# Designing a minibinder against a Mycolicibacterium epimerase/dehydratase

The target was an NAD-dependent epimerase/dehydratase family protein from Mycolicibacterium sp., possibly a single domain of it. The binder had 90 residues.

Target sequence: MGDKVIVTGGAGVIGQAICRRLVGSCYRPIAADLPDALRANDFSDGHMDVVAMDVADRESVQSAVGSVVADG

Starting binder sequence: SDFKFEALDENGNVLKSVEVGSEDREELLKQAKAIMDAPLKNKEIIVQISSSKEKGIITVVVNSPKGVIVREFKNLEDAAEFIVEALKNQ

The predicted pose of the binder on its target:
């Protein structure tokens, strides 16, 4: 049902709230953040997809976006 | 000094430029440049969220095949509403 939306900073307090709002609006948010941030925040209660991404690193962004696109 | 984000169409032609003229946005500009260089012109939508505790603002970048929109909000609810509306209009 929901289109995928990559949310950078998604492991942060504001990003998680945005992701929850997107789920409530029938989107499929994918929380993109640094590996340490993703590990420090438990996403299991929301069943939220995550992807490791360093937004300051062009190659990391390209790899993360490519992974999300390939996974449909 | 000012920075520009250029929104591209599906063929790579510039549709419009968005200027970001604040040093307070330097981190957002670095992140947005990385995202604009990514292959998201391939029909994916990326929402970038950044905040400044010093300014009390939330900056939202919606990057999509139709272009880049940058907005600032003082609260989460307005930011979320904008994101949902922007996604509906893609």
């Amino acid at each position: 049902m929901g289109d995928k939306v990559i949310v950078t900073g998604g492991a942060g307090v504001i990003g998680q709230a945005i992701c929850r709002r997107l789920v409530g609006s029938c989107y499929r948010p994918i929380a993109a953040d640094l590996p340490d941030a993703l590990r420090a925040n438990d996403f299991s209660d929301g069943h939220m997809d995550v992807v490791a991404m360093d937004v300051a690193d062009r190659e990391s962004v390209q790899s993360a976006v490519g992974s999300v696109v390939a996974d449909g | 000094s000012d920075f520009k984000f250029e929104a591209l169409d599906e063929n790579g032609n510039v549709l419009k430029s968005v200027e970001v003229g604040s040093e307070d946005r330097e981190e957002l500009l670095k992140q947005a440049k990385a995202i604009m260089d990514a292959p998201l012109k391939n029909k994916e939508i990326i929402v970038q969220i950044s905040s400044s505790k010093e300014k009390g603002i939330i900056t939202v970048v919606v990057n999509s095949p139709k272009g880049v929109i940058v907005r600032e909000f003082k609260n989460l609810e307005d930011a979320a509403e904008f994101i949902v509306e922007a996604l509906k209009n893609q």

The site comprised a target strand from K4 to T8, a helical stretch from I14 to S25, another from R58 to G66, and the adjoining loops. It was largely hydrophobic, with positive charges at K4, R21 and R58.

All structures and changes in binding described here were predictions, not measurements. Each mutant was made from the best design so far and compared with it.

## 1. E81D

The first substitution shortened an acidic side chain in binder helix 2. What E81 touched was unknown, because the starting design could not be placed reliably on the target. The mutant ranked better and became the best design so far. D81 formed a salt bridge with target R21. Since the charge was unchanged, the shorter side chain may have positioned its carboxylate more favorably.

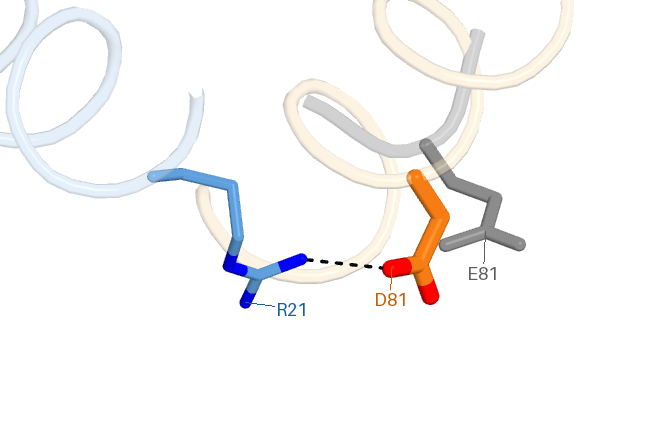
E81D beside target R21, with the old side chain in gray, the new one in orange and the target residue in blue. In every panel, a dashed line is a polar contact in that particular model; only those that persist from model to model count as bonds in the text.

## 2. L40A and L87M

Binder L40, in a loop, had no consistent partner, while L87 in helix 2 lay against target V5 and Y27. The ranking was essentially unchanged, and neither substitution was kept. A40 found no partner either, and M87 retained those of the leucine. Binder I45 and I83 picked up target V5 and L22, respectively, without evident benefit. Methionine seemed an adequate hydrophobic stand-in at position 87.

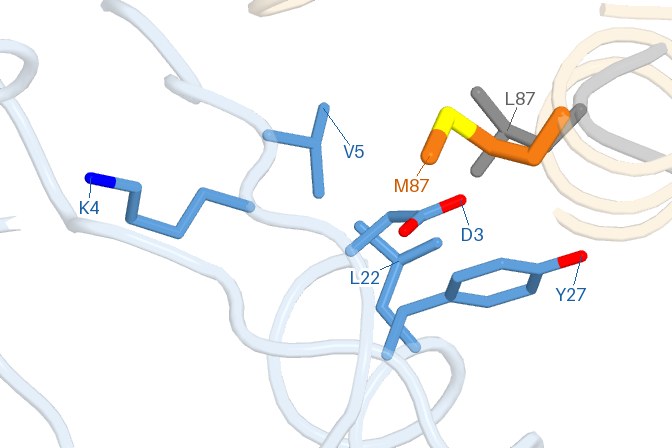
L87M with target D3, K4, V5, L22 and Y27.

## 3. E44A and I46V

The binder's loop residue E44 rested on target V69, and I46 in strand 3 on target I6. Shrinking both gave a predicted gain, and the pair was carried forward. A44 only grazed target V65 and V69, while V46 still met I6. Taking a carboxylate away from a nonpolar surface may have reduced the cost of shedding water, although neither substitution was tested alone.

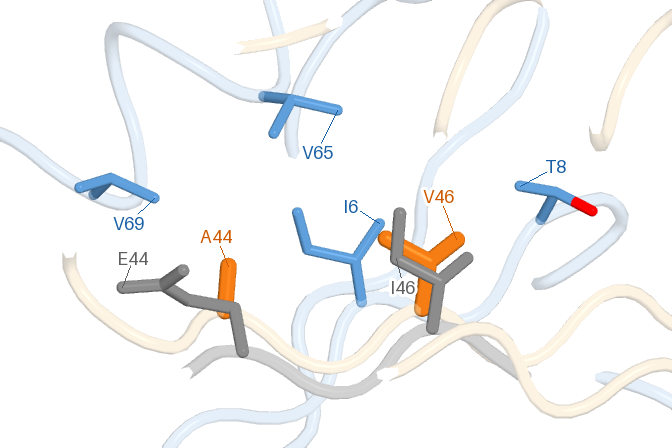
I46V and E44A near target I6, T8, V65 and V69.

## 4. I49H

In binder strand 3, I49 paired its backbone with that of target T8 and leaned on target I14. Histidine was predicted to improve binding and was retained. H49 hydrogen-bonded to the T8 backbone and lay against target I14, G15 and I18, while binder L76 lost touch with I18. A flat ring with polar nitrogens probably suited this spot, where target backbone adjoined a hydrophobic helix surface.

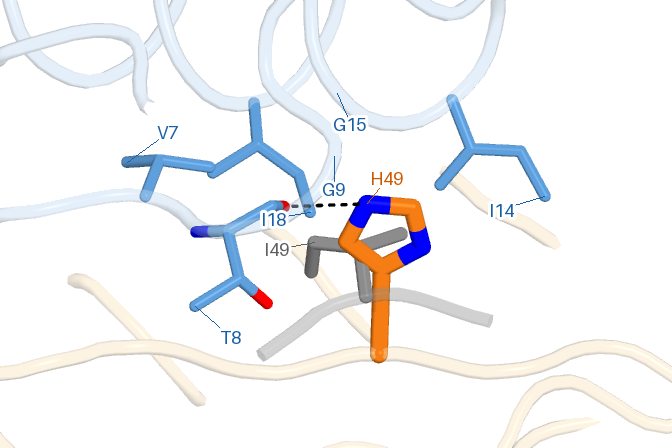
I49H among target V7, T8, G9, I14, G15 and I18.

## 5. Q31H, A38D, V47Y and I83M

Binder Q31 in helix 1 touched target V55, and loop residue A38 touched target Q62 and V65. V47 in strand 3 made backbone hydrogen bonds with target I6 and T8, and I83 in helix 2 met target I18.

The mutant ranked far worse and was discarded. It had no reliable bound arrangement, so its contacts could not reveal the cause. Tyrosine might have crowded the paired strands, or aspartate might have put a charge against target V65.

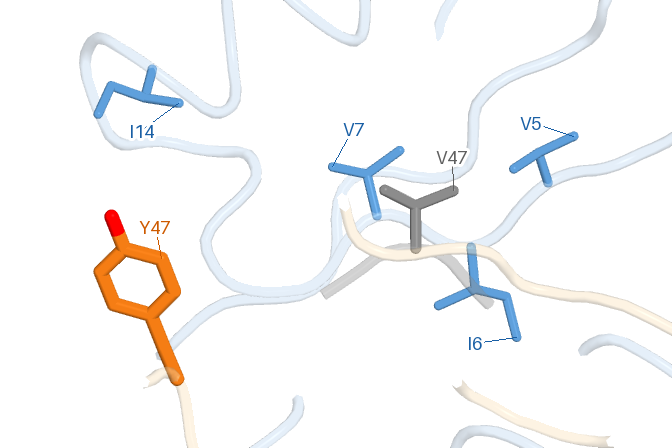
V47Y, with the mutant laid onto the earlier design's pose, near target V5, I6, V7 and I14.

## 6. S17T, M36Q, I45P and S51F

Neither S17 in binder strand 2 nor M36 in helix 1 consistently reached the target. Loop residue I45 shared a backbone hydrogen bond with target I6, and S51 in strand 3 just brushed target I14. This mutant ranked higher, and all four substitutions were kept.

F51 settled against I14, and P45 preserved the backbone bond, as proline can through its carbonyl. Binder K43 gained contact with target V65, and A44 with target K4, while T17 and Q36 remained unengaged. Better burial of I14 and a stiffer loop were both plausible contributors, but their effects could not be separated.

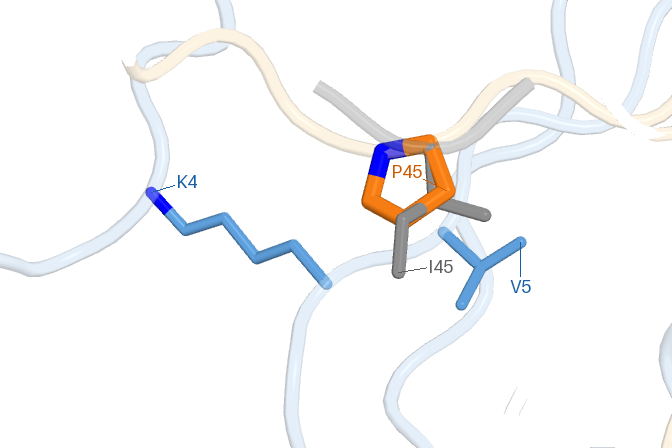
I45P next to target K4 and V5.

## 7. V46F and I58F

Phenylalanine replaced two binder strand residues: V46, which touched target I6, and I58 in strand 4, which touched target I14. The result was a predicted loss, and both were dropped. F46 reached target I6, M53, V61 and V65, and F58 stayed on I14. Among other shifts, binder L40 took over from K43 on target V65, and binder L76 moved from target A17 to I14. The wider contacts did not explain the loss, though the rings may have been too bulky to fit without strain.

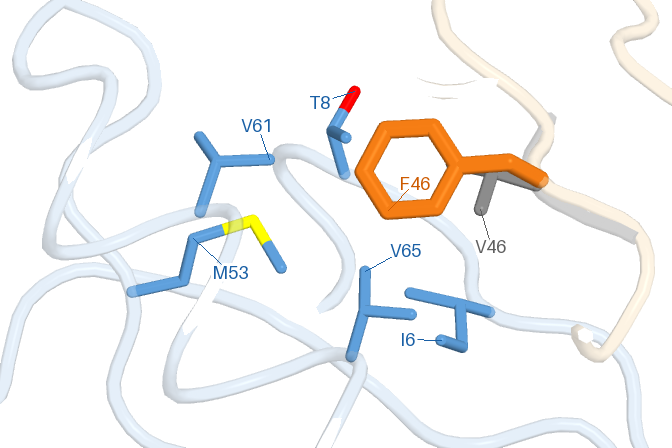
V46F with target I6, T8, M53, V61 and V65.

## 8. V84S

V84, in binder helix 2, sat against target R21 and S25. Serine was predicted to impair binding, so valine stayed. S84 lost R21 and only skimmed target S25 and Y27, and a new contact between binder I83 and target L22 did not compensate. The position probably needed enough nonpolar surface to cover the hydrocarbon part of the arginine.

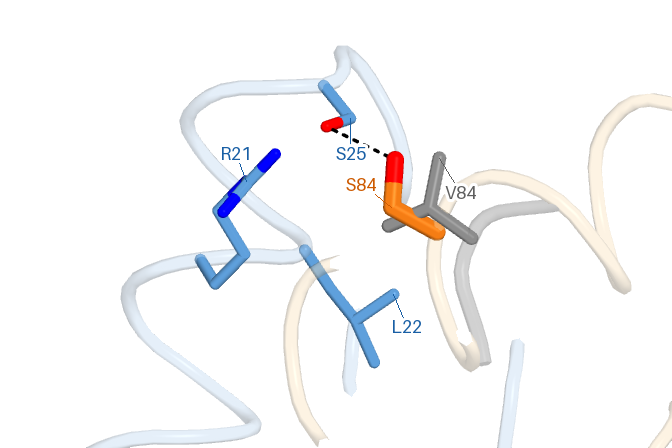
V84S facing target R21, L22 and S25.

## 9. I35G, D37E, F51L and L76Y

In binder helix 1, I35 lightly touched target V61, and D37 lay against target R58 in a salt bridge. Binder F51 covered target I14, and L76 in helix 2 met target A17. The combination ranked lower and was set aside.

G35 had no lasting contact, and E37 gave up the salt bridge for a glancing touch on target Q62. L51 and Y76 kept their predecessors' partners. Binder K88 gained a backbone hydrogen bond to target Y27, while K43 left target V65. The missing ion pair or a helix loosened by glycine could have been responsible.

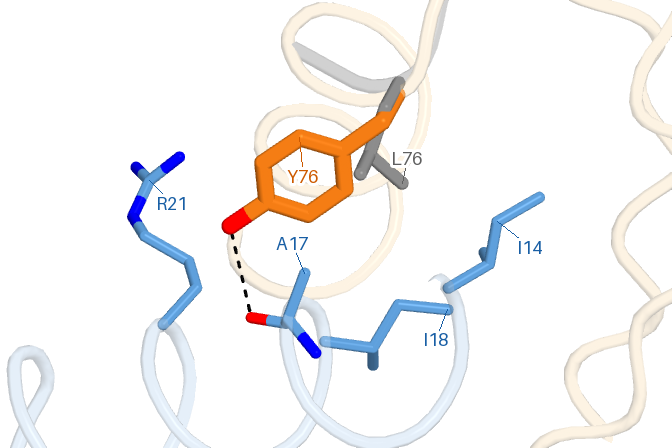
L76Y alongside target I14, A17, I18 and R21.

## 10. H49T

Binder H49, which bonded to the backbone of target T8 and touched I14, G15 and I18, was exchanged for threonine. A predicted loss followed, and histidine was kept. Of those partners, T49 retained only I14. Binder L76 regained target I18, and K43 lost target V65. Although polar, threonine was probably too short to span the strand and helix as the ring had.

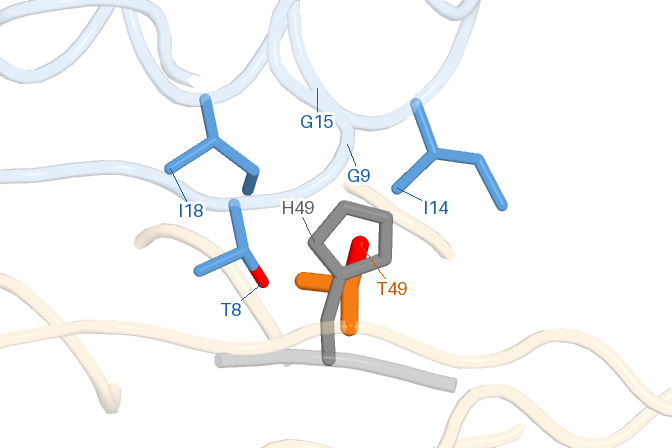
H49T with target T8, G9, I14, G15 and I18.

## 11. H49M

Methionine next replaced the same binder histidine, between target T8 and the helix bearing I14, G15 and I18. The predicted loss was large, and the mutant was rejected. M49 touched only I18, although binder V47 gained a backbone bond to T8 and L76 returned to I18. A flexible, nonpolar chain apparently could not reproduce the ring's shape and hydrogen bonding. The contacts left unclear why it fared worse than threonine.

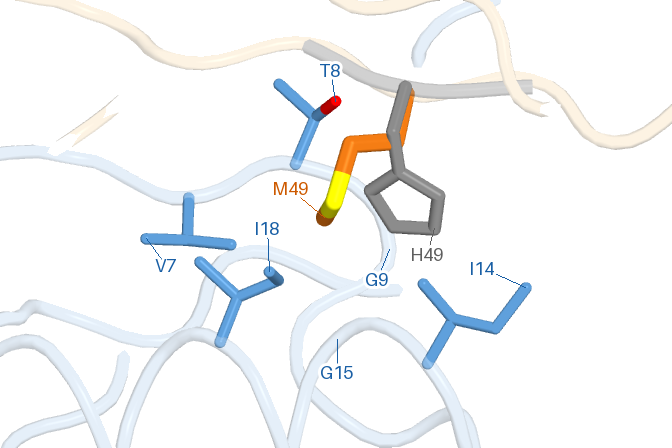
H49M amid target V7, T8, G9, I14, G15 and I18.

## 12. D2S, K33E and A80L

Binder loop residue D2 had no regular partner, K33 in helix 1 grazed target R58, and A80 in helix 2 touched target R21. The mutant ranked better and became the best design so far.

L80 reached target I18 as well as R21, whereas S2 and E33 behaved like their predecessors. Binder V47 also met I18 and binder E77 formed a salt bridge with R21, while L76 left target A17. Leucine may have filled a hydrophobic gap, and the charge reversal may have eased repulsion near R58, but neither effect was isolated.

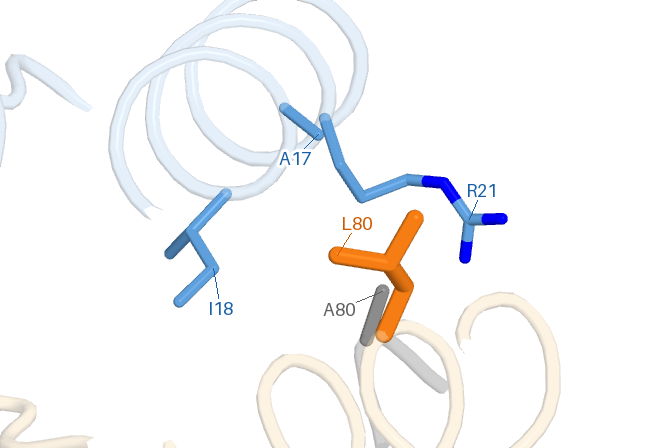
A80L opposite target A17, I18 and R21.

## 13. L40F

By this stage, binder loop residue L40 rested on target G66. Phenylalanine brought a predicted gain and was carried forward. F40 covered both V65 and G66 of the target, while binder A38 gained V65 and A44 gained target A70. Glycine leaves a shallow patch on a helix, and the flat ring probably covered it well while steadying the surrounding binder loop.

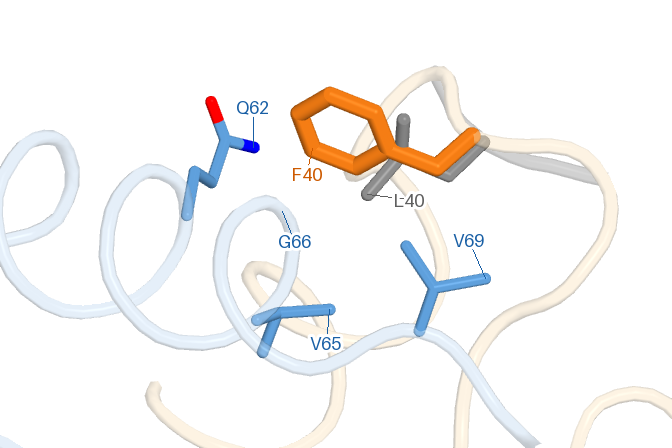
L40F by target Q62, V65, G66 and V69.

## 14. A34Q

A34, in binder helix 1, nestled against target R58 and V61 and made a backbone hydrogen bond to target Q62. With glutamine the design ranked worse, so alanine remained. Q34 held only R58. Binder I35 lost target V65 and A44 lost target A70, although V47 gained a backbone bond to target T8. The longer side chain likely prevented the helices from approaching closely.

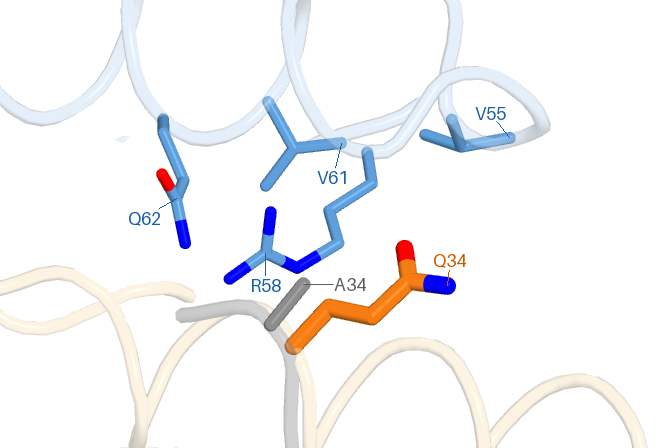
A34Q with target V55, R58, V61 and Q62.

## 15. Q31L, A38L and L87F

Before these substitutions, binder Q31 touched target V55, A38 touched target Q62 and V65, and L87 touched target V5 and Y27. Together they were predicted to impair binding, and none was adopted.

All three positions kept their partners, and among other gains L31 added target V61 and F87 added target L22. However, binder A34 lost V61 and its hydrogen bond to Q62, and I35 lost V65. Extra bulk around helix 1 may have displaced it, though no single substitution could be blamed.

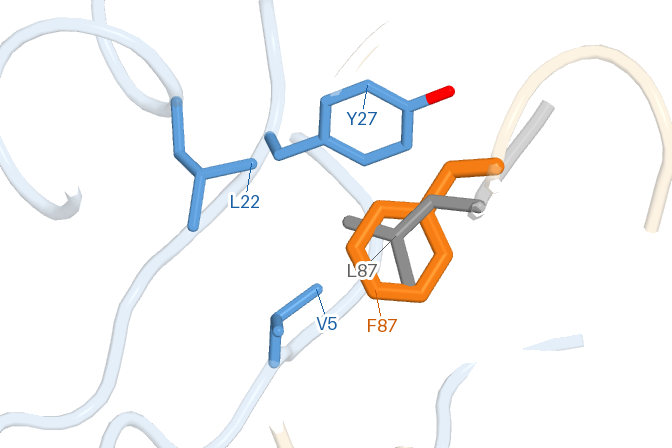
L87F near target V5, L22 and Y27.

## 16. E33D

E33, in binder helix 1, made only marginal contact with target R58. Shortening it left the ranking about level, and the best design so far kept glutamate. D33 did form a salt bridge with R58. Its attraction may have been offset by the cost of desolvating and ordering the two side chains.

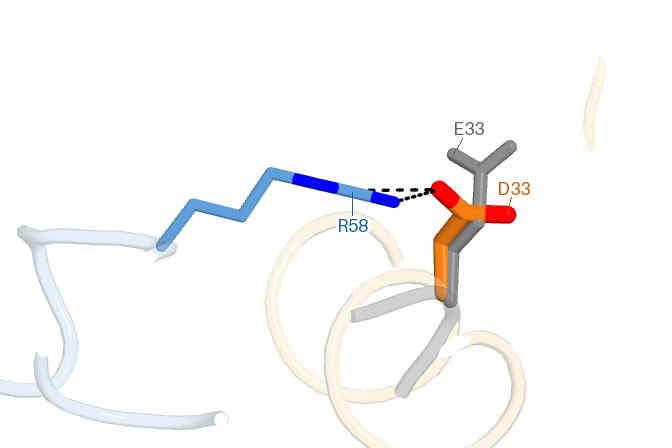
E33D beside target R58.

## 17. N42Q

Binder loop residue N42 paired its backbone with that of target A70. Lengthened by one methylene group, the mutant ranked far lower and was not kept. Q42 lacked that bond and merely brushed target V69. Binder A38 and K43 lost target V65 and A44 lost A70, while D37 gained packing against target R58. Asparagine adopts unusual backbone angles more readily than glutamine, so it may have supported the shape of the whole loop.

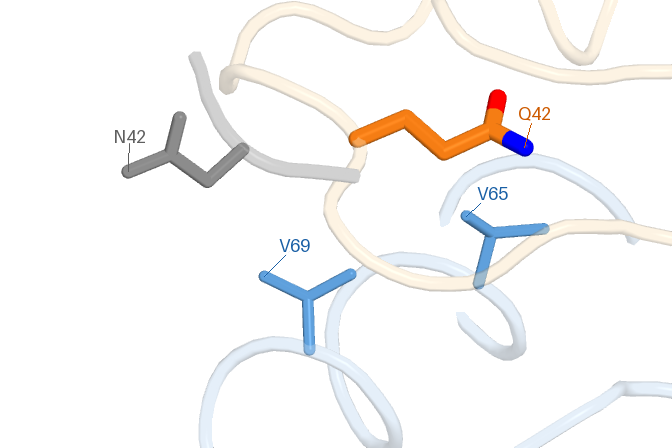
N42Q, with the old binder laid onto the new pose, near target V65 and V69.

## The final design

The best design overall was mutant 13, which ranked far better than the start and had a confidently predicted interface. It carried D2S, S17T, K33E, M36Q, L40F, E44A, I45P, I46V, I49H, S51F, A80L and E81D.

Final binder sequence: SSFKFEALDENGNVLKTVEVGSEDREELLKQAEAIQDAPFKNKAPVVQHSFSKEKGIITVVVNSPKGVIVREFKNLEDALDFIVEALKNQ

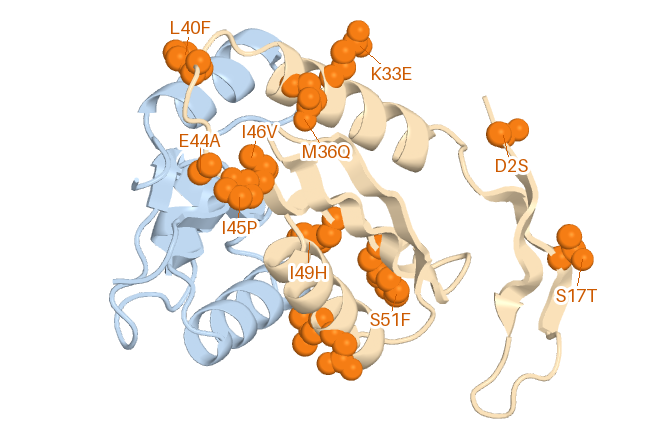
The whole final complex, with the target in pale blue, the binder in pale orange and side chains that differ from the start as orange spheres.

## What this target wants from a binder

The predictions favored a binder that paired its backbone with target I6 and T8, here through P45 and V47, with a modest aliphatic side chain at position 46. At binder position 49, histidine combined hydrogen bonding with packing and outranked isoleucine, threonine and methionine.

Along the first target helix, they favored hydrophobic cover: binder F51 and I58 on target I14, binder L80 and I83 on target I18, and binder V84 on target R21 and S25. Nearby, binder L87 covered target V5 and Y27. The binder's acidic E77 and D81 paired with R21. Among these choices, only D81 and V84 were supported by single substitutions.

Along the other target helix, the preferred binder had a small A34, an acidic D37 facing target R58, an aromatic F40 over target V65 and G66, and N42 where its loop met target A70.

The predictions argued against enlarging binder position 34, putting serine at 84, or replacing H49 or N42 with the alternatives tried. More tentatively, they disfavored combinations that added bulk at 38, 46 or 47. Extra contacts alone did not ensure a predicted gain, particularly when neighboring ones were lost.